# Reshaping a nanobody interface on a MoaD/ThiS family protein

The surface this nanobody covers is built around a short helix, with a strand and several loops beside it. It offers hydrophobic side chains to lean on, backbone groups available for hydrogen bonds, and a scattering of glutamates. It belongs to a MoaD/ThiS family protein from a Deltaproteobacteria bacterium.

Target sequence: MKSSESLGWSEGVGRPPMGVTKEEMLQVEVRLYATLRKYGPPGGEPSLVTLPSGATVALALETLKIPEDVAKVILVNGRHASPSDTLHQGDRLVLFPPVEGG

Starting nanobody: QVQLVESGGGVVQAGGSLRLSCAASGSDFEKLNMAWYRQAPGNVRRLVAAIGSFRGVTNYEDSVRGRFTISRDNAENTVSLQMNSLKPEDTAIYYCNVLPSFPGGPPSGDSWGQGTQVTVSS

Backbone model:
Amino acid sequence: MKSSESLGWSEGVGRPPMGVTKEEMLQVEVRLYATLRKYGPPGGEPSLVTLPSGATVALALETLKIPEDVAKVILVNGRHASPSDTLHQGDRLVLFPPVEGG
Amino acid sequence: QVQLVESGGGVVQAGGSLRLSCAASGSDFEKLNMAWYRQAPGNVRRLVAAIGSFRGVTNYEDSVRGRFTISRDNAENTVSLQMNSLKPEDTAIYYCNVLPSFPGGPPSGDSWGQGTQVTVSS
């Protein structure tokens, strides 16, 4: 199957909010790199993860079942983020291991 | 299908406390991320608190942080919401539900229970 549909790029960007459930749900595009790809949701990468409105990065990591002790760099929309940061509809969450040390 | 029954609501004075309980059945409860929502009259239903199934990470709406505590008991298939220092603004129908998970599909708890009314009088 080809991505020959005319979308061109990530569907998470510019995706309209759920009208009736905007206050209840949001969607975050998750991209996992290198050794972190093993924590990806079933069905592939990048992926669209549905979270409750007001979810933090920590809740996203919890949903992805990424252990706290796994070394990782967290970016939200290209900027460094912490587990306590709040996510919003259409955010891009990127996780990759820090500079290789072993 | 997950069956969810909320209880523990009531009428209390401002500054009081209530403990809500949510009994779940018909699923692998220990694998579900769970949440409490509330709906005040004339408003949409909003997240109050959430608790994950993996490490038990919690997430709170700003207005309740420090006053409310979500917890889960996997042996009893329950999630609870301890509500302290209640304010009139906390008046609402409270609902529990399953949070969405992979693969990012619709929430598995598409249907809502009856909820439990919390009324905080000044």

Every structure and every effect on binding described here is computed, not measured. Residues are numbered sequentially along each chain, without an antibody numbering scheme.

At the start, the binder's CDR2 backbone hydrogen-bonds to target Glu62 on the helix, while CDR3 lies against target residues including Thr50, Pro52, Thr63 and Leu64. Binder framework residue Arg45 forms a salt bridge with target Glu24. Each round makes one mutation in the parent sequence, meaning the best nanobody so far, and is compared with it.

## CDR3 along the target's strand

Round 1 makes P100K, replacing a proline that rests on target Thr50. The mutation is expected to help, and it joins the parent sequence. The binder shifts, and Lys100 lies against target Met25. No salt bridge appears, so the gain may come from new packing or a freer backbone.

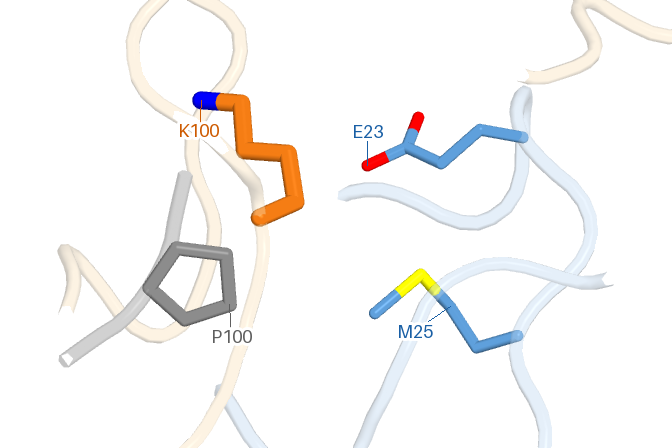
P100K near target Glu23 and Met25, with the old binder laid onto the new pose, the old side chain gray, the new one orange and target residues blue. Each close-up shows one of several predicted models, with close polar atoms joined by dashes; only those that persist from model to model count as bonds in the text.

Round 2 tries P103V at a proline that contacts target Trp9, Val49 and Leu64. The predicted effect is strongly negative, and proline stays. Valine only grazes the strand and helix, although binder Ser101 and Phe102 pick up contacts. The proline ring probably supplies a fit and a loop shape that valine cannot reproduce.

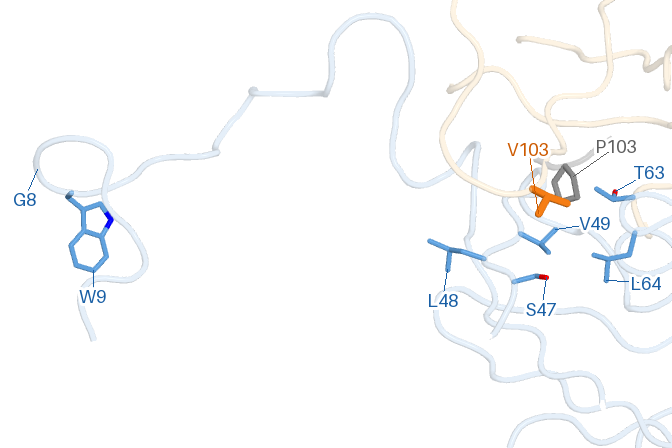
P103V, with target residues including Trp9, Val49 and Leu64.

## CDR2 at the start of the helix

In round 3, N59D alters an asparagine that hydrogen-bonds to target Thr56 and the backbone of Gly54 and Thr56, and leans on target Leu59. This is predicted to be very damaging and is dropped. The binder adopts a different pose, with Asp59 against target Leu75 and salt-bridged to Arg92. Aspartate cannot donate hydrogen bonds as the amide does, which likely undoes the original anchor.

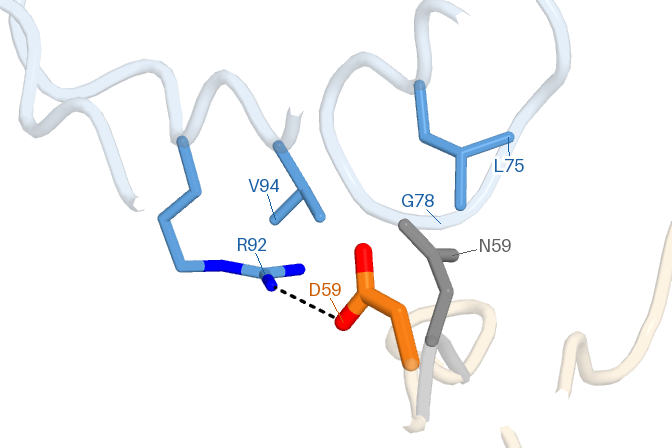
N59D near target Leu75 and Arg92, with the old binder laid onto the new pose.

Round 4 brings V57I to a valine sitting against target Ala58 and Glu62. It is expected to hurt badly, so valine remains. Isoleucine touches the same residues, and the contacts do not explain the loss.

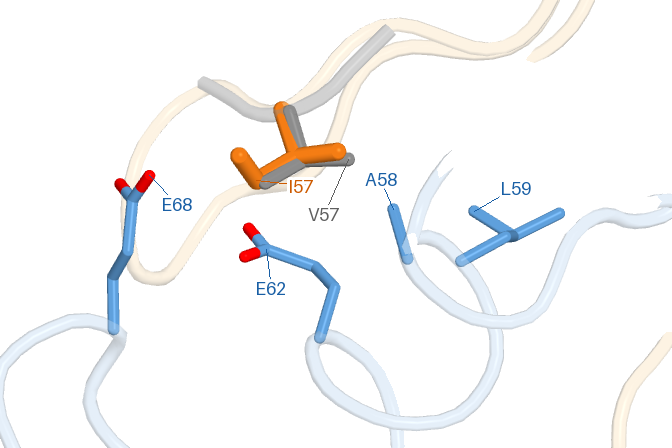
V57I, with target Ala58, Leu59, Glu62 and Glu68.

## In and around the contact loops

Round 5 makes D110Q in CDR3, where the aspartate has no lasting contact with the target. A large negative effect is predicted, and the parent sequence is unchanged. The variant cannot be placed reliably on the target. The lost charge may matter indirectly, perhaps by supporting the loop's shape.

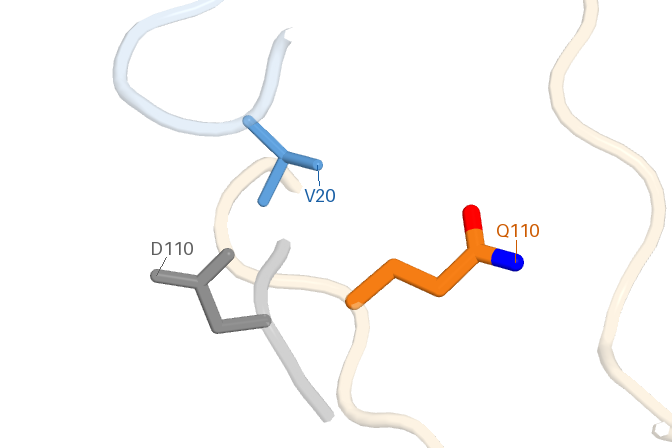
D110Q and target Val20, with the variant laid onto the earlier design's pose.

Round 6 tests F102Y. In the current parent sequence, Phe102 touches target Trp9 and shares a backbone hydrogen bond with target Thr50. The added hydroxyl is predicted to be highly damaging and is not kept. Tyrosine retains the backbone bond but leaves Trp9 for Thr50. The binder shifts, gaining contacts through Ser101 and Gly104 while its Arg55 loses a salt bridge to target Glu68. The more polar ring may favor an arrangement that suits the rest of the interface less well.

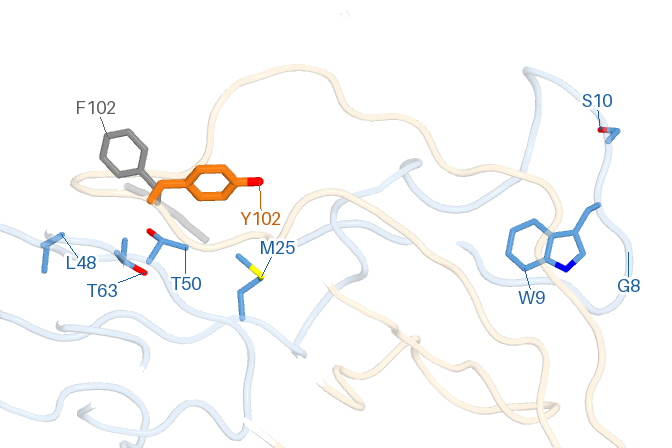
F102Y, with target residues including Trp9, Leu48, Thr50 and Thr63.

In round 7, G52V adds a side chain to a CDR2 glycine that just brushes target Glu62. The mutation is expected to hurt severely, and glycine stays. No dependable pose emerges. A branched side chain may crowd the helix or distort the start of the loop.

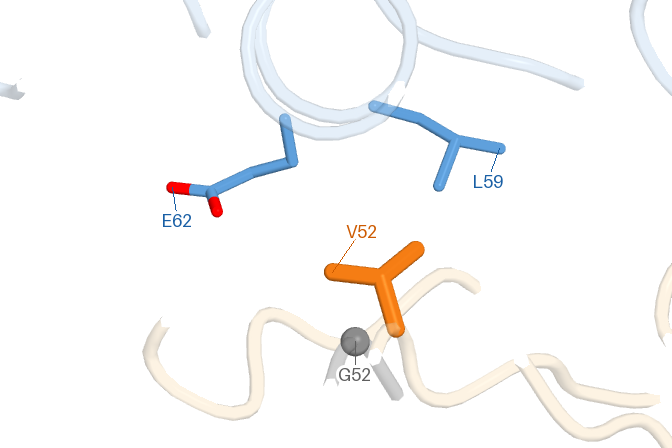
G52V, with target Leu59 and Glu62.

## The hydrophobic patch between strand and helix

Round 8 makes L99F at a CDR3 leucine lying on target Pro52 and Leu59. The predicted effect is positive, and Phe99 is carried forward. The ring keeps both partners and reaches target Leu51. As the pose adjusts, binder Tyr37 meets target Glu24 and hydrogen-bonds to its backbone, and binder Val44 touches target Glu23. A larger hydrophobic surface plausibly fills this patch better and helps seat the framework.

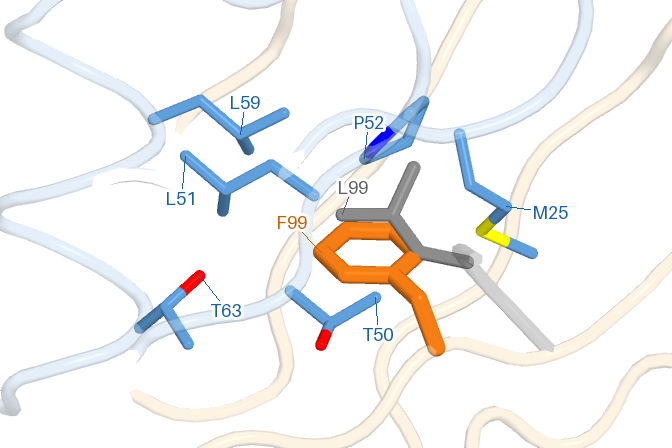
L99F near target Leu51, Pro52 and Leu59, with the old binder laid onto the new pose.

## CDR2 around target Glu62

Round 9 tries F54I. Phe54 covers target Lys65, Ile66 and Pro67, and its backbone hydrogen-bonds to target Glu62. The swap is predicted to do substantial damage and is discarded. Isoleucine keeps the backbone bond but packs only against Lys65, and in the shifted pose binder Phe99 loses target Leu51. Spanning this target loop seems to take a broad ring, beyond hydrophobicity alone.

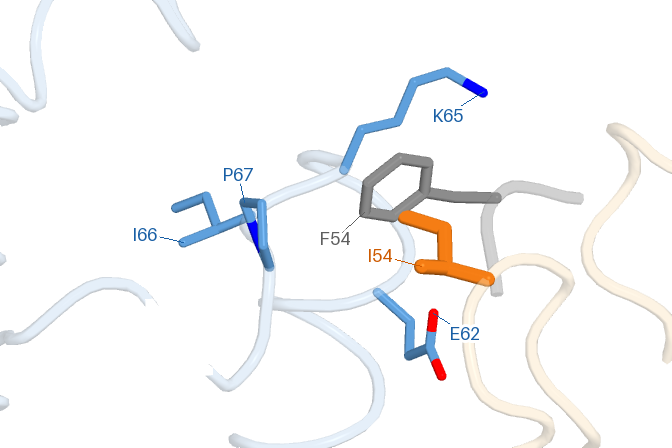
F54I, with target Glu62, Lys65, Ile66 and Pro67.

Round 10 introduces G52A where glycine lightly touches target Leu59 and Glu62. The predicted effect is sharply negative, so Gly52 is retained. Alanine presses on Glu62. Binder Phe54 now rests on that glutamate too, but loses its backbone bond to it and its contact with target Ile66, while binder Phe102 loses target Val49. Together with G52V, this suggests that even a methyl group is too much here.

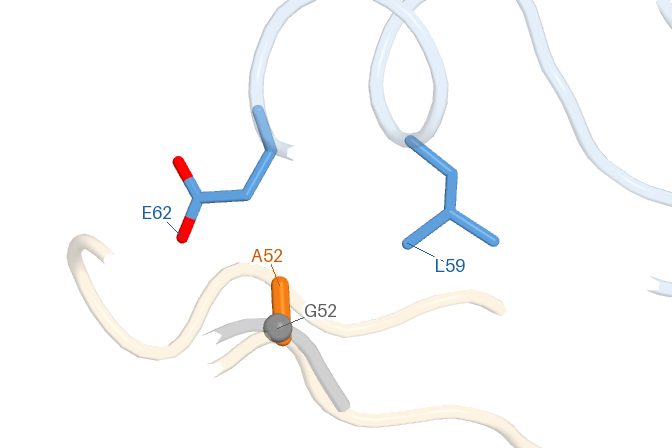
G52A, with target Leu59 and Glu62.

In round 11, V57P replaces the valine that contacts target Ala58 and Glu62 and also makes a backbone hydrogen bond to Glu62. It is expected to hurt greatly and is left behind. The variant has no trustworthy pose. Proline lacks a backbone NH, so loss of that bond is a likely contributor, though it cannot account for the isoleucine result.

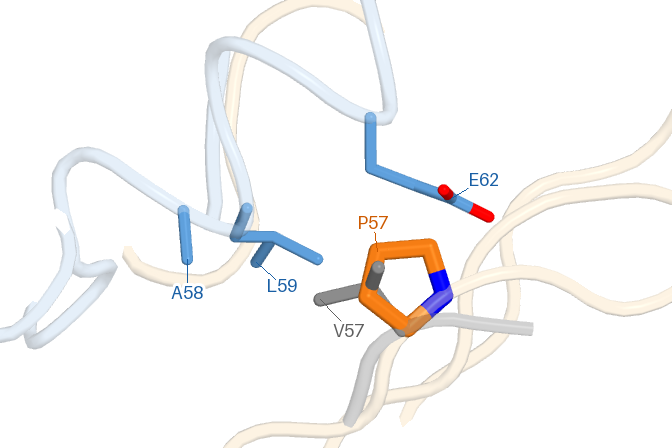
V57P near target Ala58, Leu59 and Glu62, with the variant laid onto the earlier design's pose.

## The outer stretch of CDR3

Round 12 makes D110E at the aspartate that has no stable target partner. The mutation is predicted to be tolerated, with essentially no change, and the parent sequence keeps Asp110. Glutamate finds no regular partner either. Since the similarly sized glutamine fares so poorly, negative charge appears to be what matters.

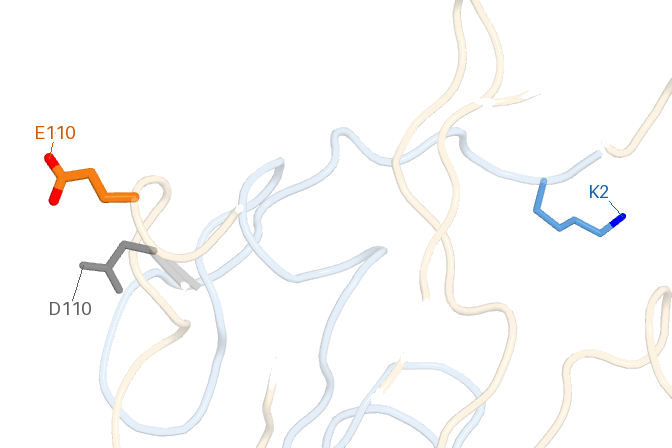
D110E, with target Lys2.

Round 13 tests P106G at a proline that also makes no consistent target contact. This is predicted to be advantageous, and Gly106 enters the parent sequence. Glycine only skims target Thr50 and Leu51. Elsewhere, binder Phe99 trades target Leu51 for Thr63, and binder Trp112 gains a hydrogen bond to the backbone of target Gly19. A more flexible loop may let these other residues settle.

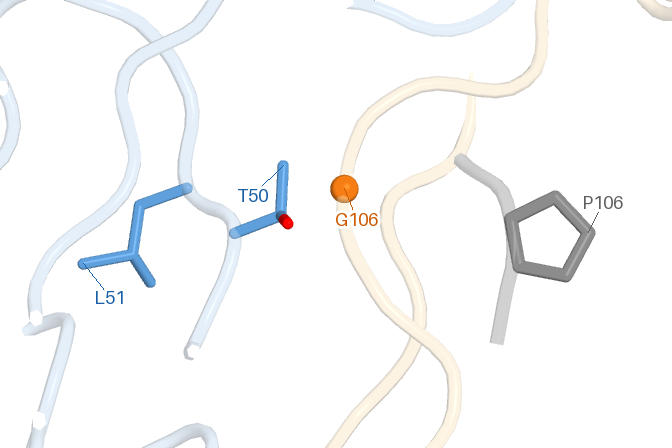
P106G near target Thr50 and Leu51, with the old binder laid onto the new pose.

## Side chains facing the helix

In round 14, V57K puts a long, charged side chain in place of the valine on target Ala58 and Glu62. The predicted effect is negative, and the mutation is not adopted. Lysine preserves valine's contacts and adds a salt bridge to target Glu68, but binder Phe99 loses target Thr63. The bridge may partly offset a poorer fit, which would explain a smaller penalty than with isoleucine or proline.

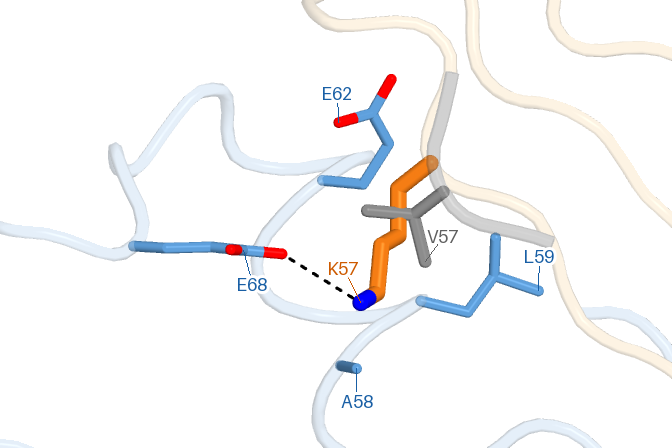
V57K, with target Ala58, Leu59, Glu62 and Glu68.

Round 15 tries V57S at the same valine, with its packing on target Ala58 and Glu62 and its backbone bond to the latter. Serine is expected to hurt a great deal, and valine stays. Ser57 touches and hydrogen-bonds to Glu62, but the backbone bond and the Ala58 contact disappear. Taken together, the replacements suggest that valine's particular size and shape suit this spot on the helix.

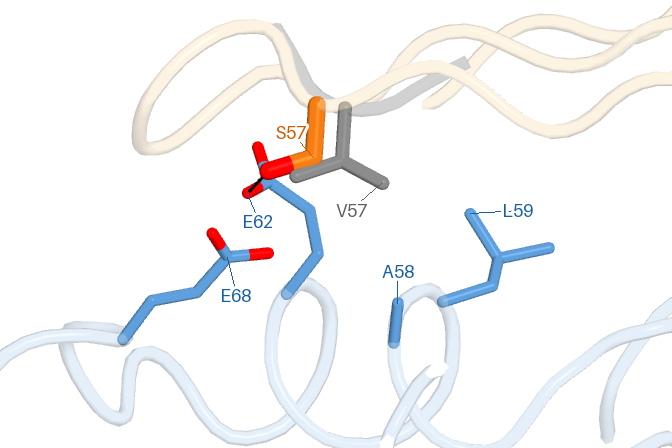
V57S, with target Ala58, Leu59, Glu62 and Glu68.

Round 16 makes F99L, restoring leucine where the ring now contacts target Pro52, Leu59 and Thr63. The reversal is predicted to be damaging, so Phe99 remains. Leucine holds only Pro52, and binder Ser101 also loses target Thr63. Binder Pro103 and Gly105 gain backbone bonds with target Thr50, and binder Arg55 touches target Glu68, but these apparently do not make up for the lost packing. The result agrees with round 8.

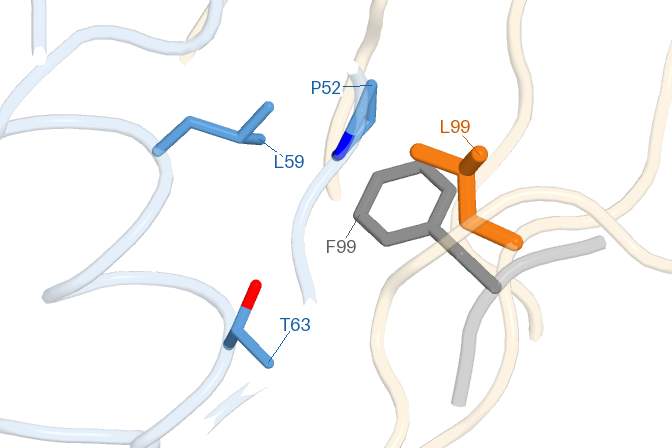
F99L, with target Pro52, Leu59 and Thr63.

## The whole interface

The best design carries L99F, P100K and P106G. It is predicted to be far better than the starting nanobody, and its interface is modelled with confidence.

Final nanobody: QVQLVESGGGVVQAGGSLRLSCAASGSDFEKLNMAWYRQAPGNVRRLVAAIGSFRGVTNYEDSVRGRFTISRDNAENTVSLQMNSLKPEDTAIYYCNVFKSFPGGGPSGDSWGQGTQVTVSS

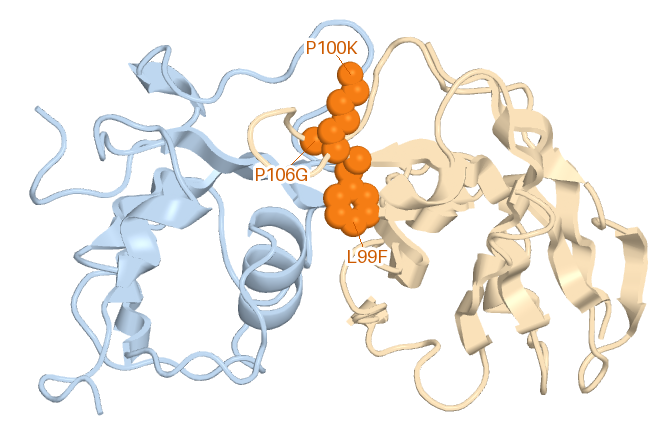
The final complex, with the target pale blue, the binder pale orange and the side chains that differ from the start shown as orange spheres.

The predictions favor a CDR2 that wraps target Glu62 in backbone hydrogen bonds from binder residues 54 to 57. Around it, they prefer glycine at binder position 52, the aromatic Phe54 over target Lys65 to Pro67, and the compact Val57 against target Ala58. Binder Asn59 supplies a neutral amide for the target loop at Gly54 and Thr56.

In CDR3, they favor a large hydrophobic ring at 99 over target Pro52, Leu59 and Thr63, phenylalanine over tyrosine at 102, and proline at 103. Lysine at 100 and glycine at 106 are preferred to proline, and an acidic residue is preferred at 110. None of these last three is a main contact in the final complex, so their roles are probably indirect. Binder framework residues Tyr37, Arg45 and Trp112 gather around target Glu24, though no mutation tests them.

The predictions argue against adding a side chain at binder position 52, removing the rings at 54 or 99, replacing Val57, putting a negative charge at 59 or neutralizing 110. On this surface, they do not favor a new salt bridge or hydrogen bond that comes at the cost of the existing fit against the helix.